Substitutions in a nanobody against a DUF3551 protein

The starting design was a 113-residue nanobody with no well-defined position on its target, a DUF3551 domain-containing protein from Betaproteobacteria. All structures and outcomes here were computational predictions, untested by experiment. Numbering runs sequentially along each chain.

Target: MNSSIKNRQAFLSCFYTFIRFFKRMGFVWFVWILSFNISFANSSNCYAIKNTDAKNFCLAISQQQASYCYSIRESDDKNMCLAQVKKQKSSCYSIKSSDQKNQCLALVP

Starting nanobody: QVQLQESGGGLVQPGGSLRLSCAASGTFSGIYFGGWYRQAPGKERELVASIYGFRIKEYAESVEGRFTISRDNVKNTLYLQMNSLKPEDTAMYYCRDWLSDSWGQGTQVTVSS

Folding the sequences together gives this model.
């Protein structure tokens, strides 16, 4: 009677430990897989761009980071970058070229 | 992901003109950084023209002064205006969106008398 109870408790303990380990491993892999599927290929194409302002524009859009926009020297390009990354029409109205302003307003919701 | 569809190719005589279009499917994802490539039979695919943002355009030396790349953000479409076409411009022309790394299926341009 005592040996049967011990075997059941040992089996259940091992089974729960295995289940907890397996769930943790699966969850970690799932999170890592999802993270690897986000937007990394687009940034590599940006480094082929020769013009520095255009490169920063590309990096800002592909990585969704406004910090790259602030490195752009040309003000109309900078404001276009900020409007797109921040999704704010307010930056479009600071664009001096009317053609670029209209294109900015058409793209930003 | 962005899907690209080229159109506007065809048969044209030397000295003629064609306008290629590359329409991106989906919502207004924008082709901010894109280019046109071409591949003649037996040759490697080569970059013909690229556009970065709205103002920065680069061309292969063989087409500079004859080809013009442009875009329409409302239609989400990239264009290649090809003027003064020569037999050596005969190739399959592809568009590429650099950010999504997407290619179109191509449109044939044939320049012959």
């Amino acid at each position: 009677m005592n040996s049967s109870i011990k075997n059941r408790q040992a089996f259940l303990s091992c089974f729960y430990t295995f289940i907890r380990f397996f769930k943790r491993m699966g969850f970690v892999w799932f999170v890592w897989i999802l993270s690897f599927n986000i937007s990394f290929a687009n940034s590599s194409n940006c480094y082929a761009i020769k013009n520095t302002d255009a490169k920063n524009f590309c990096l800002a859009i592909s990585q969704q980071q406004a910090s790259y926009c602030y490195s752009i020297r040309e003000s109309d390009d900078k404001n276009m970058c900020l409007a797109q990354v921040k999704k704010q029409k307010s930056s479009c109205y600071s664009i001096k070229s009317s053609d670029q302003k209209n294109q900015c307003l058409a793209l930003v919701p | 992901q962005v899907q690209l569809q080229e159109s506007g190719g065809g048969l044209v005589q030397p000295g003629g003109s064609l306008r290629l279009s590359c329409a991106a499917s989906g919502t207004f994802s924008g082709i901010y950084f894109g280019g046109w490539y071409r591949q003649a039979p037996g040759k490697e695919r080569e970059l013909v023209a690229s556009i970065y943002g709205f103002r920065i355009k680069e061309y292969a030396e063989s087409v500079e002064g004859r080809f013009t790349i442009s875009r329409d953000n409302v239609k989400n479409t990239l264009y290649l205006q090809m003027n003064s076409l020569k037999p050596e411009d005969t190739a399959m022309y592809y568009c590429r969106d650099w950010l999504s790394d997407s290619w179109g299926q191509g449109t044939q341009v044939t320049v012959s008398s």

The first step combined F33H in CDR1, Y52T and F54W in CDR2, and L99R in CDR3, none of which had reliable contacts beforehand. The change was predicted to hurt binding. The variant had no settled pose either, so contacts could not explain the loss.

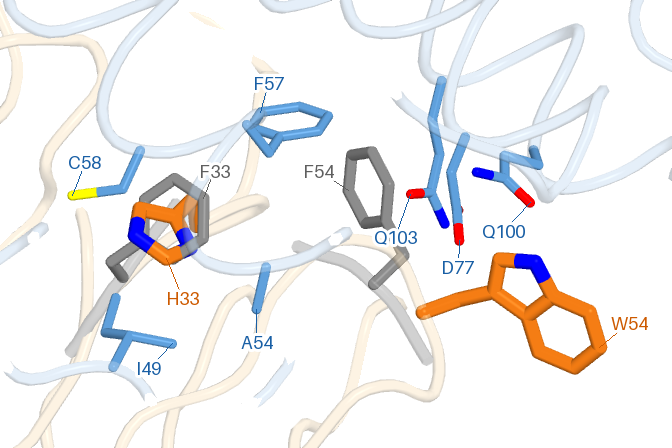
F54W and F33H near target F57, C58 and D77, with old side chains gray, new ones orange and target residues blue. The close-ups each come from a single predicted structure, whose polar contacts are dashed; the description keeps to bonds found in a majority of the models.

Next came R55S, replacing a CDR2 arginine with no established partner. Its predicted effect on binding was strongly favorable, and it became the current lead. The nanobody now had a defined pose, with S55 hydrogen bonding to target D77. A short hydroxyl side chain probably reached that carboxylate without the bulk of arginine.

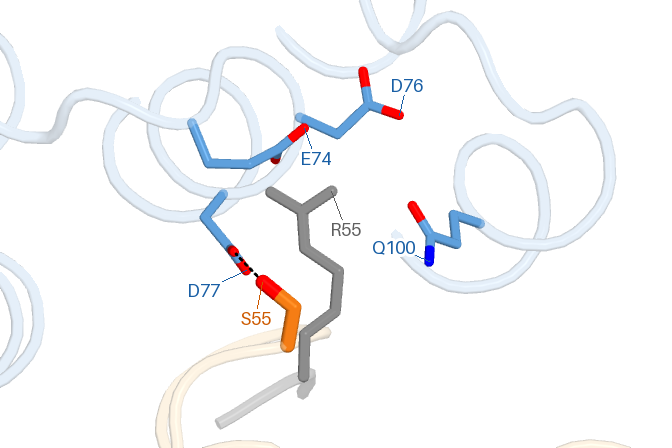
R55S with target E74, D76, D77 and Q100.

F33W, Y52R, G53T and I56N followed. F33 had rested on target C58 and I61, and Y52 on I49, A54 and F57. G53 had grazed target F57 and D77, while I56 lay against D53, A54 and D77. The modelled variant appeared to bind far less tightly and lost its pose. Extra bulk and polarity against a largely nonpolar surface were plausible causes.

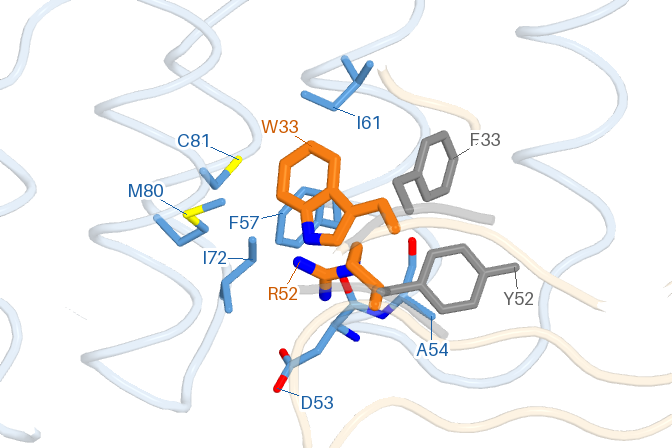
Y52R and F33W, overlaid on the earlier pose, near target A54, F57 and I61.

I56L was then tried alone, at the residue touching target D53, A54 and D77. Carrying it, the nanobody was impaired in predicted binding relative to the current lead. Leucine touched the same residues, so the contacts did not explain the difference.

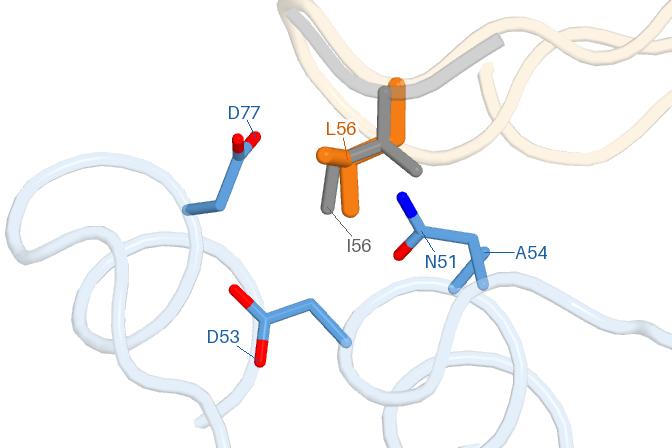
I56L with target D53, A54 and D77.

The next step made Y32F, F54M, E58V and L99I. Y32 had leaned on target M80 and L107 and hydrogen bonded to Q103. F54 had sat among target D76, D77, M80, I95 and Q100, its backbone bonded to D77. E58 had met target I49 and hydrogen bonded to the N51 backbone, and L99 had touched I61 and Q84. The set was predicted to hurt binding badly. No reliable pose remained, perhaps because the ring at 54 and the polar groups at 32 and 58 went together.

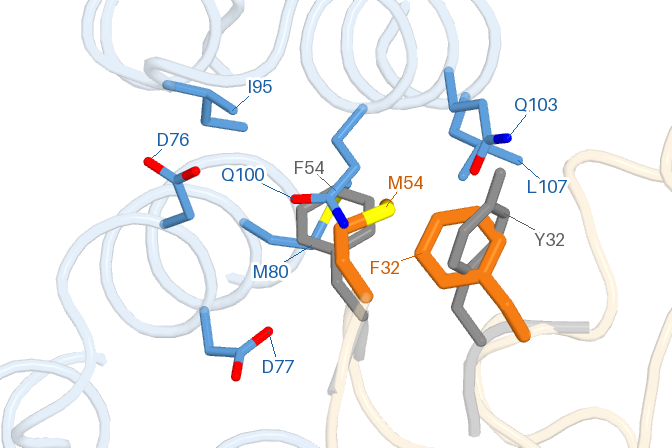
F54M and Y32F near target D77, M80 and Q103.

F33M, E58D and L99I came next, replacing residues that touched target C58 and I61, I49 and N51, and I61 and Q84, respectively. The computed effect on binding was favorable, and all three entered the current lead. M33 added target F57 to its partners, D58 lay against I49 and N51, and I99 only brushed I61. Flexible methionine may have fitted the hydrophobic helix face better, though its share was not isolated.

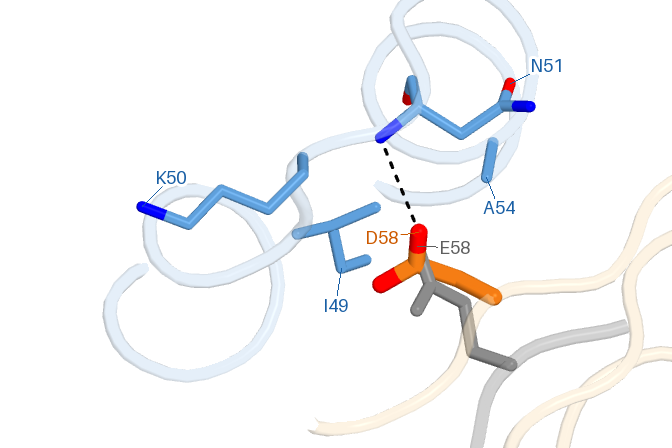
E58D with target I49, K50, N51 and A54.

Y52G removed the ring lying on target I49, A54 and F57. In the model, the nanobody appeared to bind much less tightly, and its pose became uncertain. As a lone substitution, this was good evidence that the side chain mattered, probably by covering that hydrophobic patch.

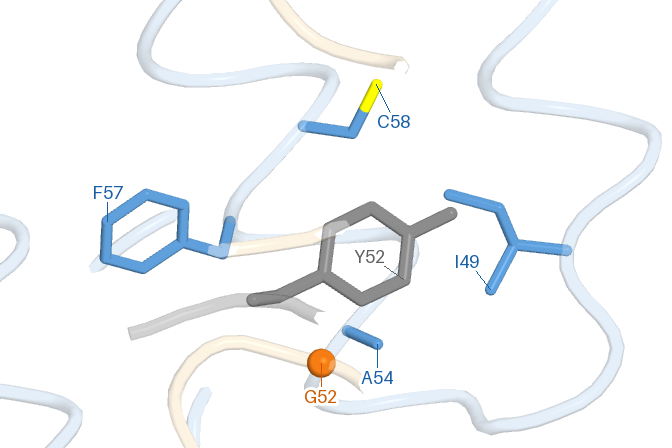
Y52G with target I49, A54, F57 and C58.

G53D, F54V and R96G were made together. G53 had skimmed target F57, D77 and M80, and CDR3's R96 had grazed N42. F54 had nestled among target D76, M80, I95, Q100 and Q103. Against the current lead, predicted binding was severely impaired, with no dependable pose. The new aspartate may have been repelled by target D77, and valine offered little to replace the ring.

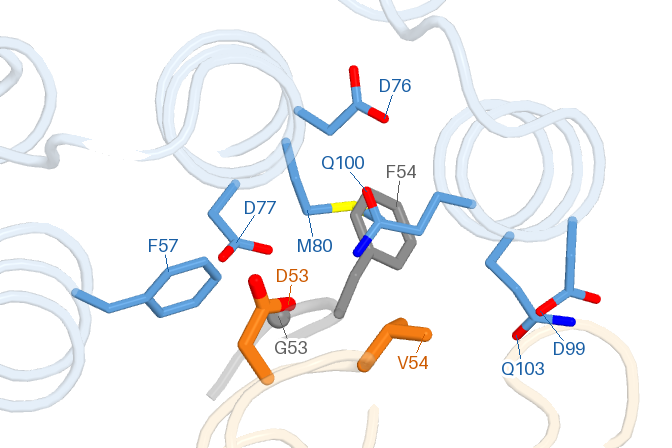
F54V and G53D near target D76, D77 and M80.

Another step combined Y32N, F54W and S55L. Y32 had covered target M80 and L107, F54 had occupied its pocket beside M80, and S55 had bonded to D77 through both backbone and side chain. The combination was predicted to hurt binding greatly and left the pose unresolved. Leucine lacked serine's hydroxyl, and tryptophan may have crowded the pocket.

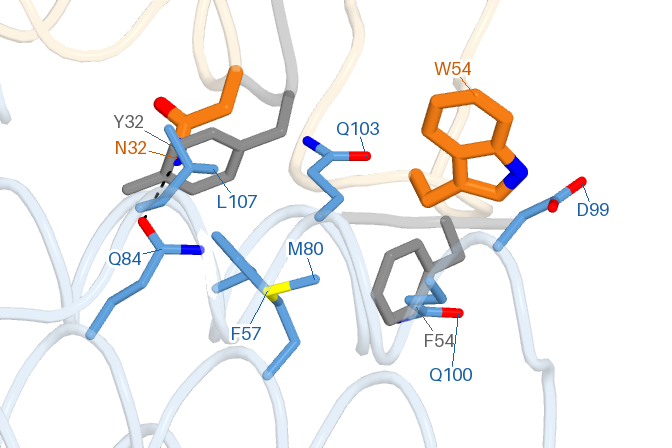
F54W and Y32N near target M80, Q103 and L107.

G53A, F54I, K57I and R96Q changed the pocket phenylalanine and residues that lightly touched target F57, D77 and M80 (G53), N51 (K57) and N42 (R96). The predicted effect was strongly unfavorable. A53 pressed more closely on the same partners, I54 kept most of the pocket but lost target Q103, and the nanobody's I57 and Q96 made no lasting contact. Crowding at 53 or poorer filling at 54 could have been responsible.

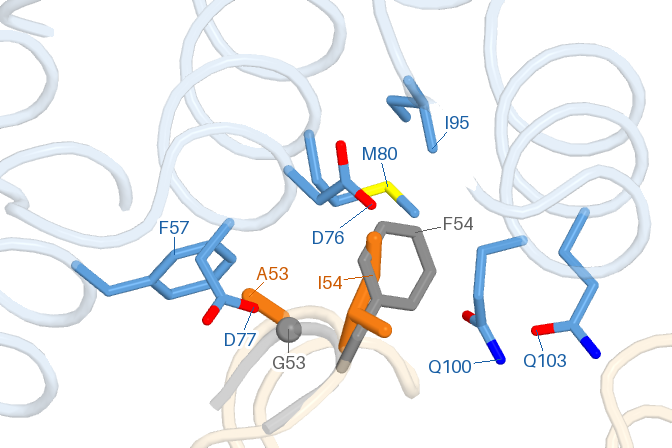
F54I and G53A near target F57, D77, M80 and Q103.

S29T, Y32D and F54N followed. S29 had brushed target L107, while Y32 and F54 had both rested on M80. The modelled nanobody appeared to bind far more weakly and had no clear pose. Small polar groups were probably poor replacements for rings on a greasy methionine.

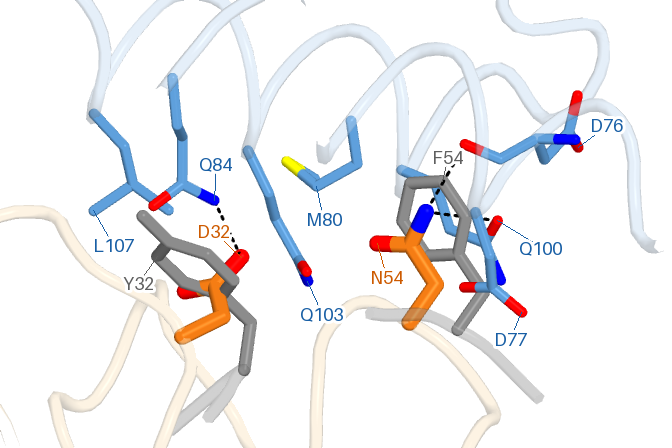
F54N and Y32D near target D77, M80 and L107.

Y52S, K57D and D58E altered the tyrosine on target I49, A54 and F57, the lysine near N51, and the aspartate against I49 and N51. Carrying them, the nanobody fell far below the current lead in predicted binding. E58 hydrogen bonded to the target backbone at K50 and N51, but S52 retained only A54 and D57 had no steady partner. Y32 also left target M80, and F54 left I95. The lost hydrophobic cover probably outweighed the new bonds.

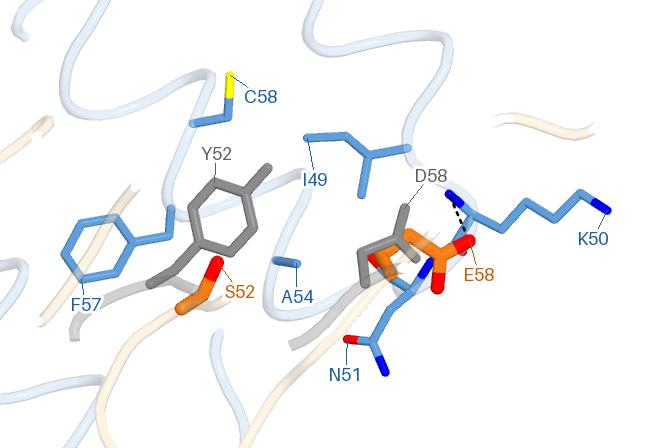
D58E and Y52S near target I49, K50, N51 and F57.

I56T changed only the isoleucine against target D53, A54 and D77. It was predicted to hurt binding sharply, and the pose was lost. Despite the acidic neighbors, this position seemed to need a larger nonpolar side chain, perhaps to cover target A54.

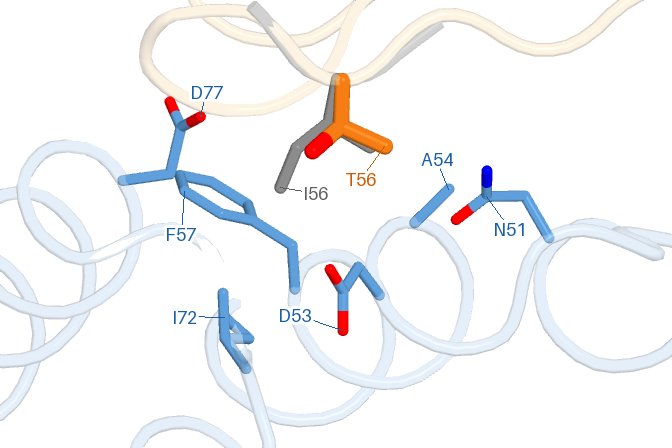
I56T, overlaid on the earlier pose, near target D53, A54 and D77.

Next were Y32V, F54M, D58W and W98T. Y32 had touched target M80 and L107, F54 the pocket, D58 target I49 and N51, and CDR3's W98 target N42. The computed effect on binding was very unfavorable. V32 reached target F57, M80 and Q84, but M54 lost D76 and I95, and neither W58 nor T98 held a contact. The weakened CDR2 grip was the likeliest cause.

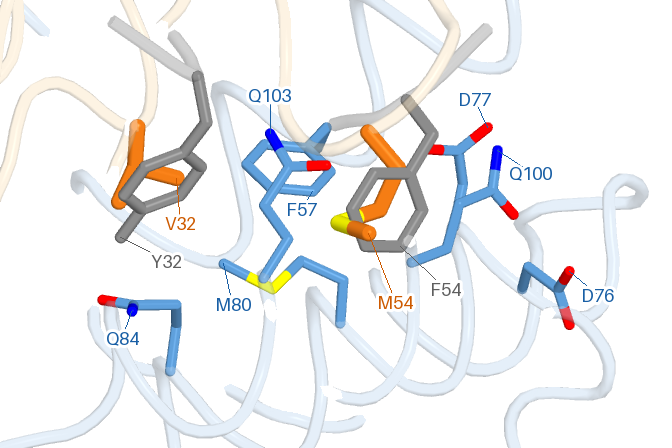
F54M and Y32V near target F57, D77, M80 and Q84.

F28T, Y32L, I56L and W98I were then combined. F28 in CDR1 had grazed target A106, Y32 had lain on M80 and L107, I56 on D53, A54 and D77, and W98 on N42. In the model, this variant appeared to bind much more tightly, and it became the current lead. L32 settled on target F57, M80 and Q84, and L56 added F57, while T28 and I98 had no steady partners. D58 gained contact with target K50, as did the backbone of Y59. Closer packing around target F57 may have helped, but I56L alone had scored worse earlier, so any benefit from it apparently depended on the other substitutions present.

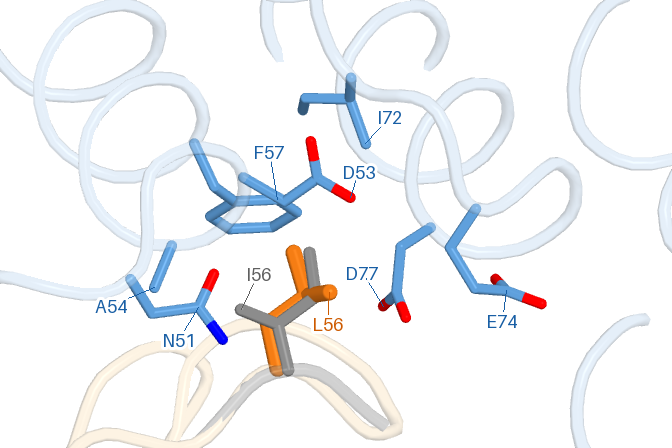
I56L with target D53, A54, F57 and D77.

S29E, Y52S, R96Q and I99K came next. S29 had rested on target L107, Y52 on I49, A54, F57 and C58, R96 lightly on N45, and I99 on I61. Relative to the current lead, predicted binding was heavily impaired. S52 kept only target F57, E29 merely brushed Q84 and L107, and Q96 still grazed N45. K99 added a hydrogen bond to target Q84, and framework L47 reached A48 and I49, but these gains apparently could not offset losing the tyrosine.

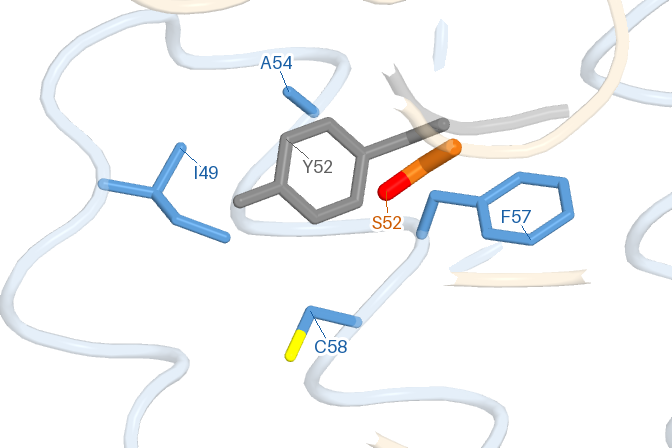
Y52S with target I49, A54, F57 and C58.

Y52F, D58P and Y59S changed that same tyrosine and the pair holding the target's K50 loop. D58 had touched target I49, bonded to the K50 and N51 backbone and formed a salt bridge with K50, to which Y59's backbone also bonded. The change was predicted to hurt binding substantially. F52 kept tyrosine's partners, but P58 only lay on target I49 and A54, and S59 disengaged. The nanobody's E61 picked up a K50 salt bridge, while L32, F54 and I99 each lost some packing. Losing the loop's hydrogen bonds was the likeliest explanation.

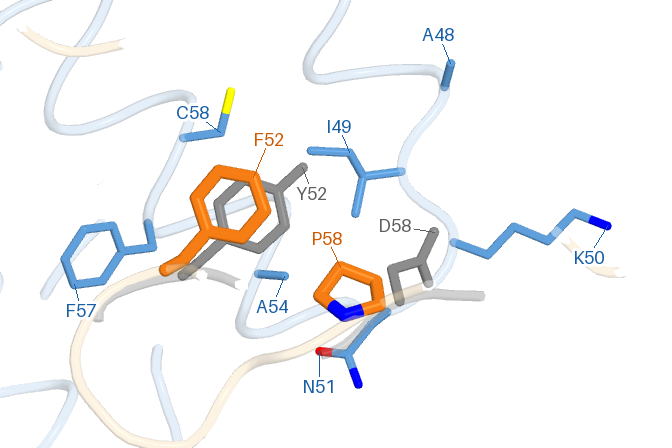
Y52F and D58P near target I49, K50, N51 and F57.

L32F, F54L, S55A and Y59G altered the leucine on target F57, M80 and Q84, the pocket phenylalanine, the serine bonded to D77, and the tyrosine whose backbone held K50. The predicted effect on binding was deeply unfavorable. F32 shifted to target Q84 and L107, L54 kept only M80 and Q100, A55 just brushed D77, and G59 let go. Y52 and D58 also lost packing. Without the hydrogen bonds to target D77, CDR2 probably loosened as a whole.

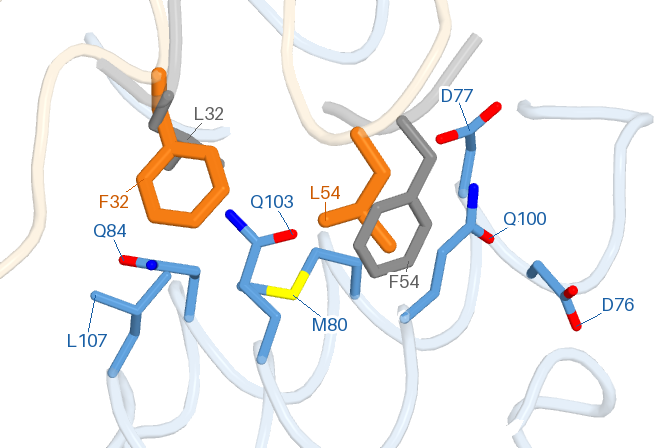
F54L and L32F near target D77, M80, Q84 and L107.

The best design overall carried F28T, Y32L, F33M, R55S, I56L, E58D, W98I and L99I. It had a confidently modelled interface and was predicted to bind far better than the start.

Final nanobody: QVQLQESGGGLVQPGGSLRLSCAASGTTSGILMGGWYRQAPGKERELVASIYGFSLKDYAESVEGRFTISRDNVKNTLYLQMNSLKPEDTAMYYCRDIISDSWGQGTQVTVSS

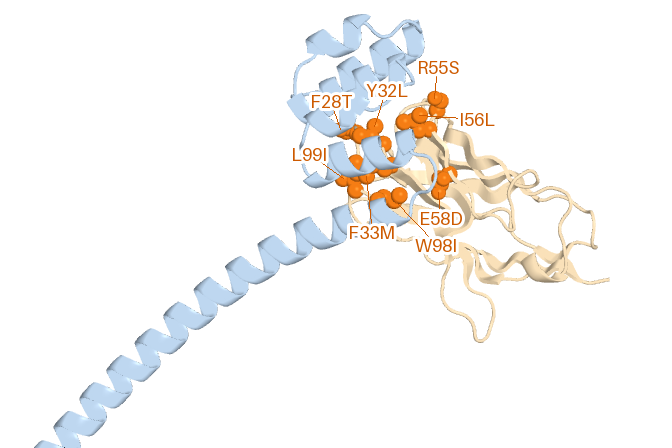
The final complex, with the target pale blue, the nanobody pale orange and side chains that differ from the start as orange spheres.

The predictions favored a binder that gripped this target mainly through CDR2. The hydrophobic face formed by target I49, A54, F57, C58, I61 and M80 suited an aromatic ring at binder position 52, a sizeable aliphatic residue at 56, and leucine and methionine at 32 and 33. Phenylalanine at 54 filled the pocket between target M80, I95 and Q100, and serine at 55 anchored D77. Aspartate at 58 and the backbones of 57 and 59 held target K50 and N51. At the edges, S29 met target L107, framework N73 hydrogen bonded to Q103, and I99 touched I61.

The clearest things to avoid, each supported by a single-substitution comparison, were glycine at 52, threonine at 56 and arginine at 55. The predictions also favored keeping G53 and F54 and avoiding proline or tryptophan at 58, although those positions were only ever changed alongside others. Extra hydrogen bonds elsewhere did not rescue designs that gave up the ring at 52.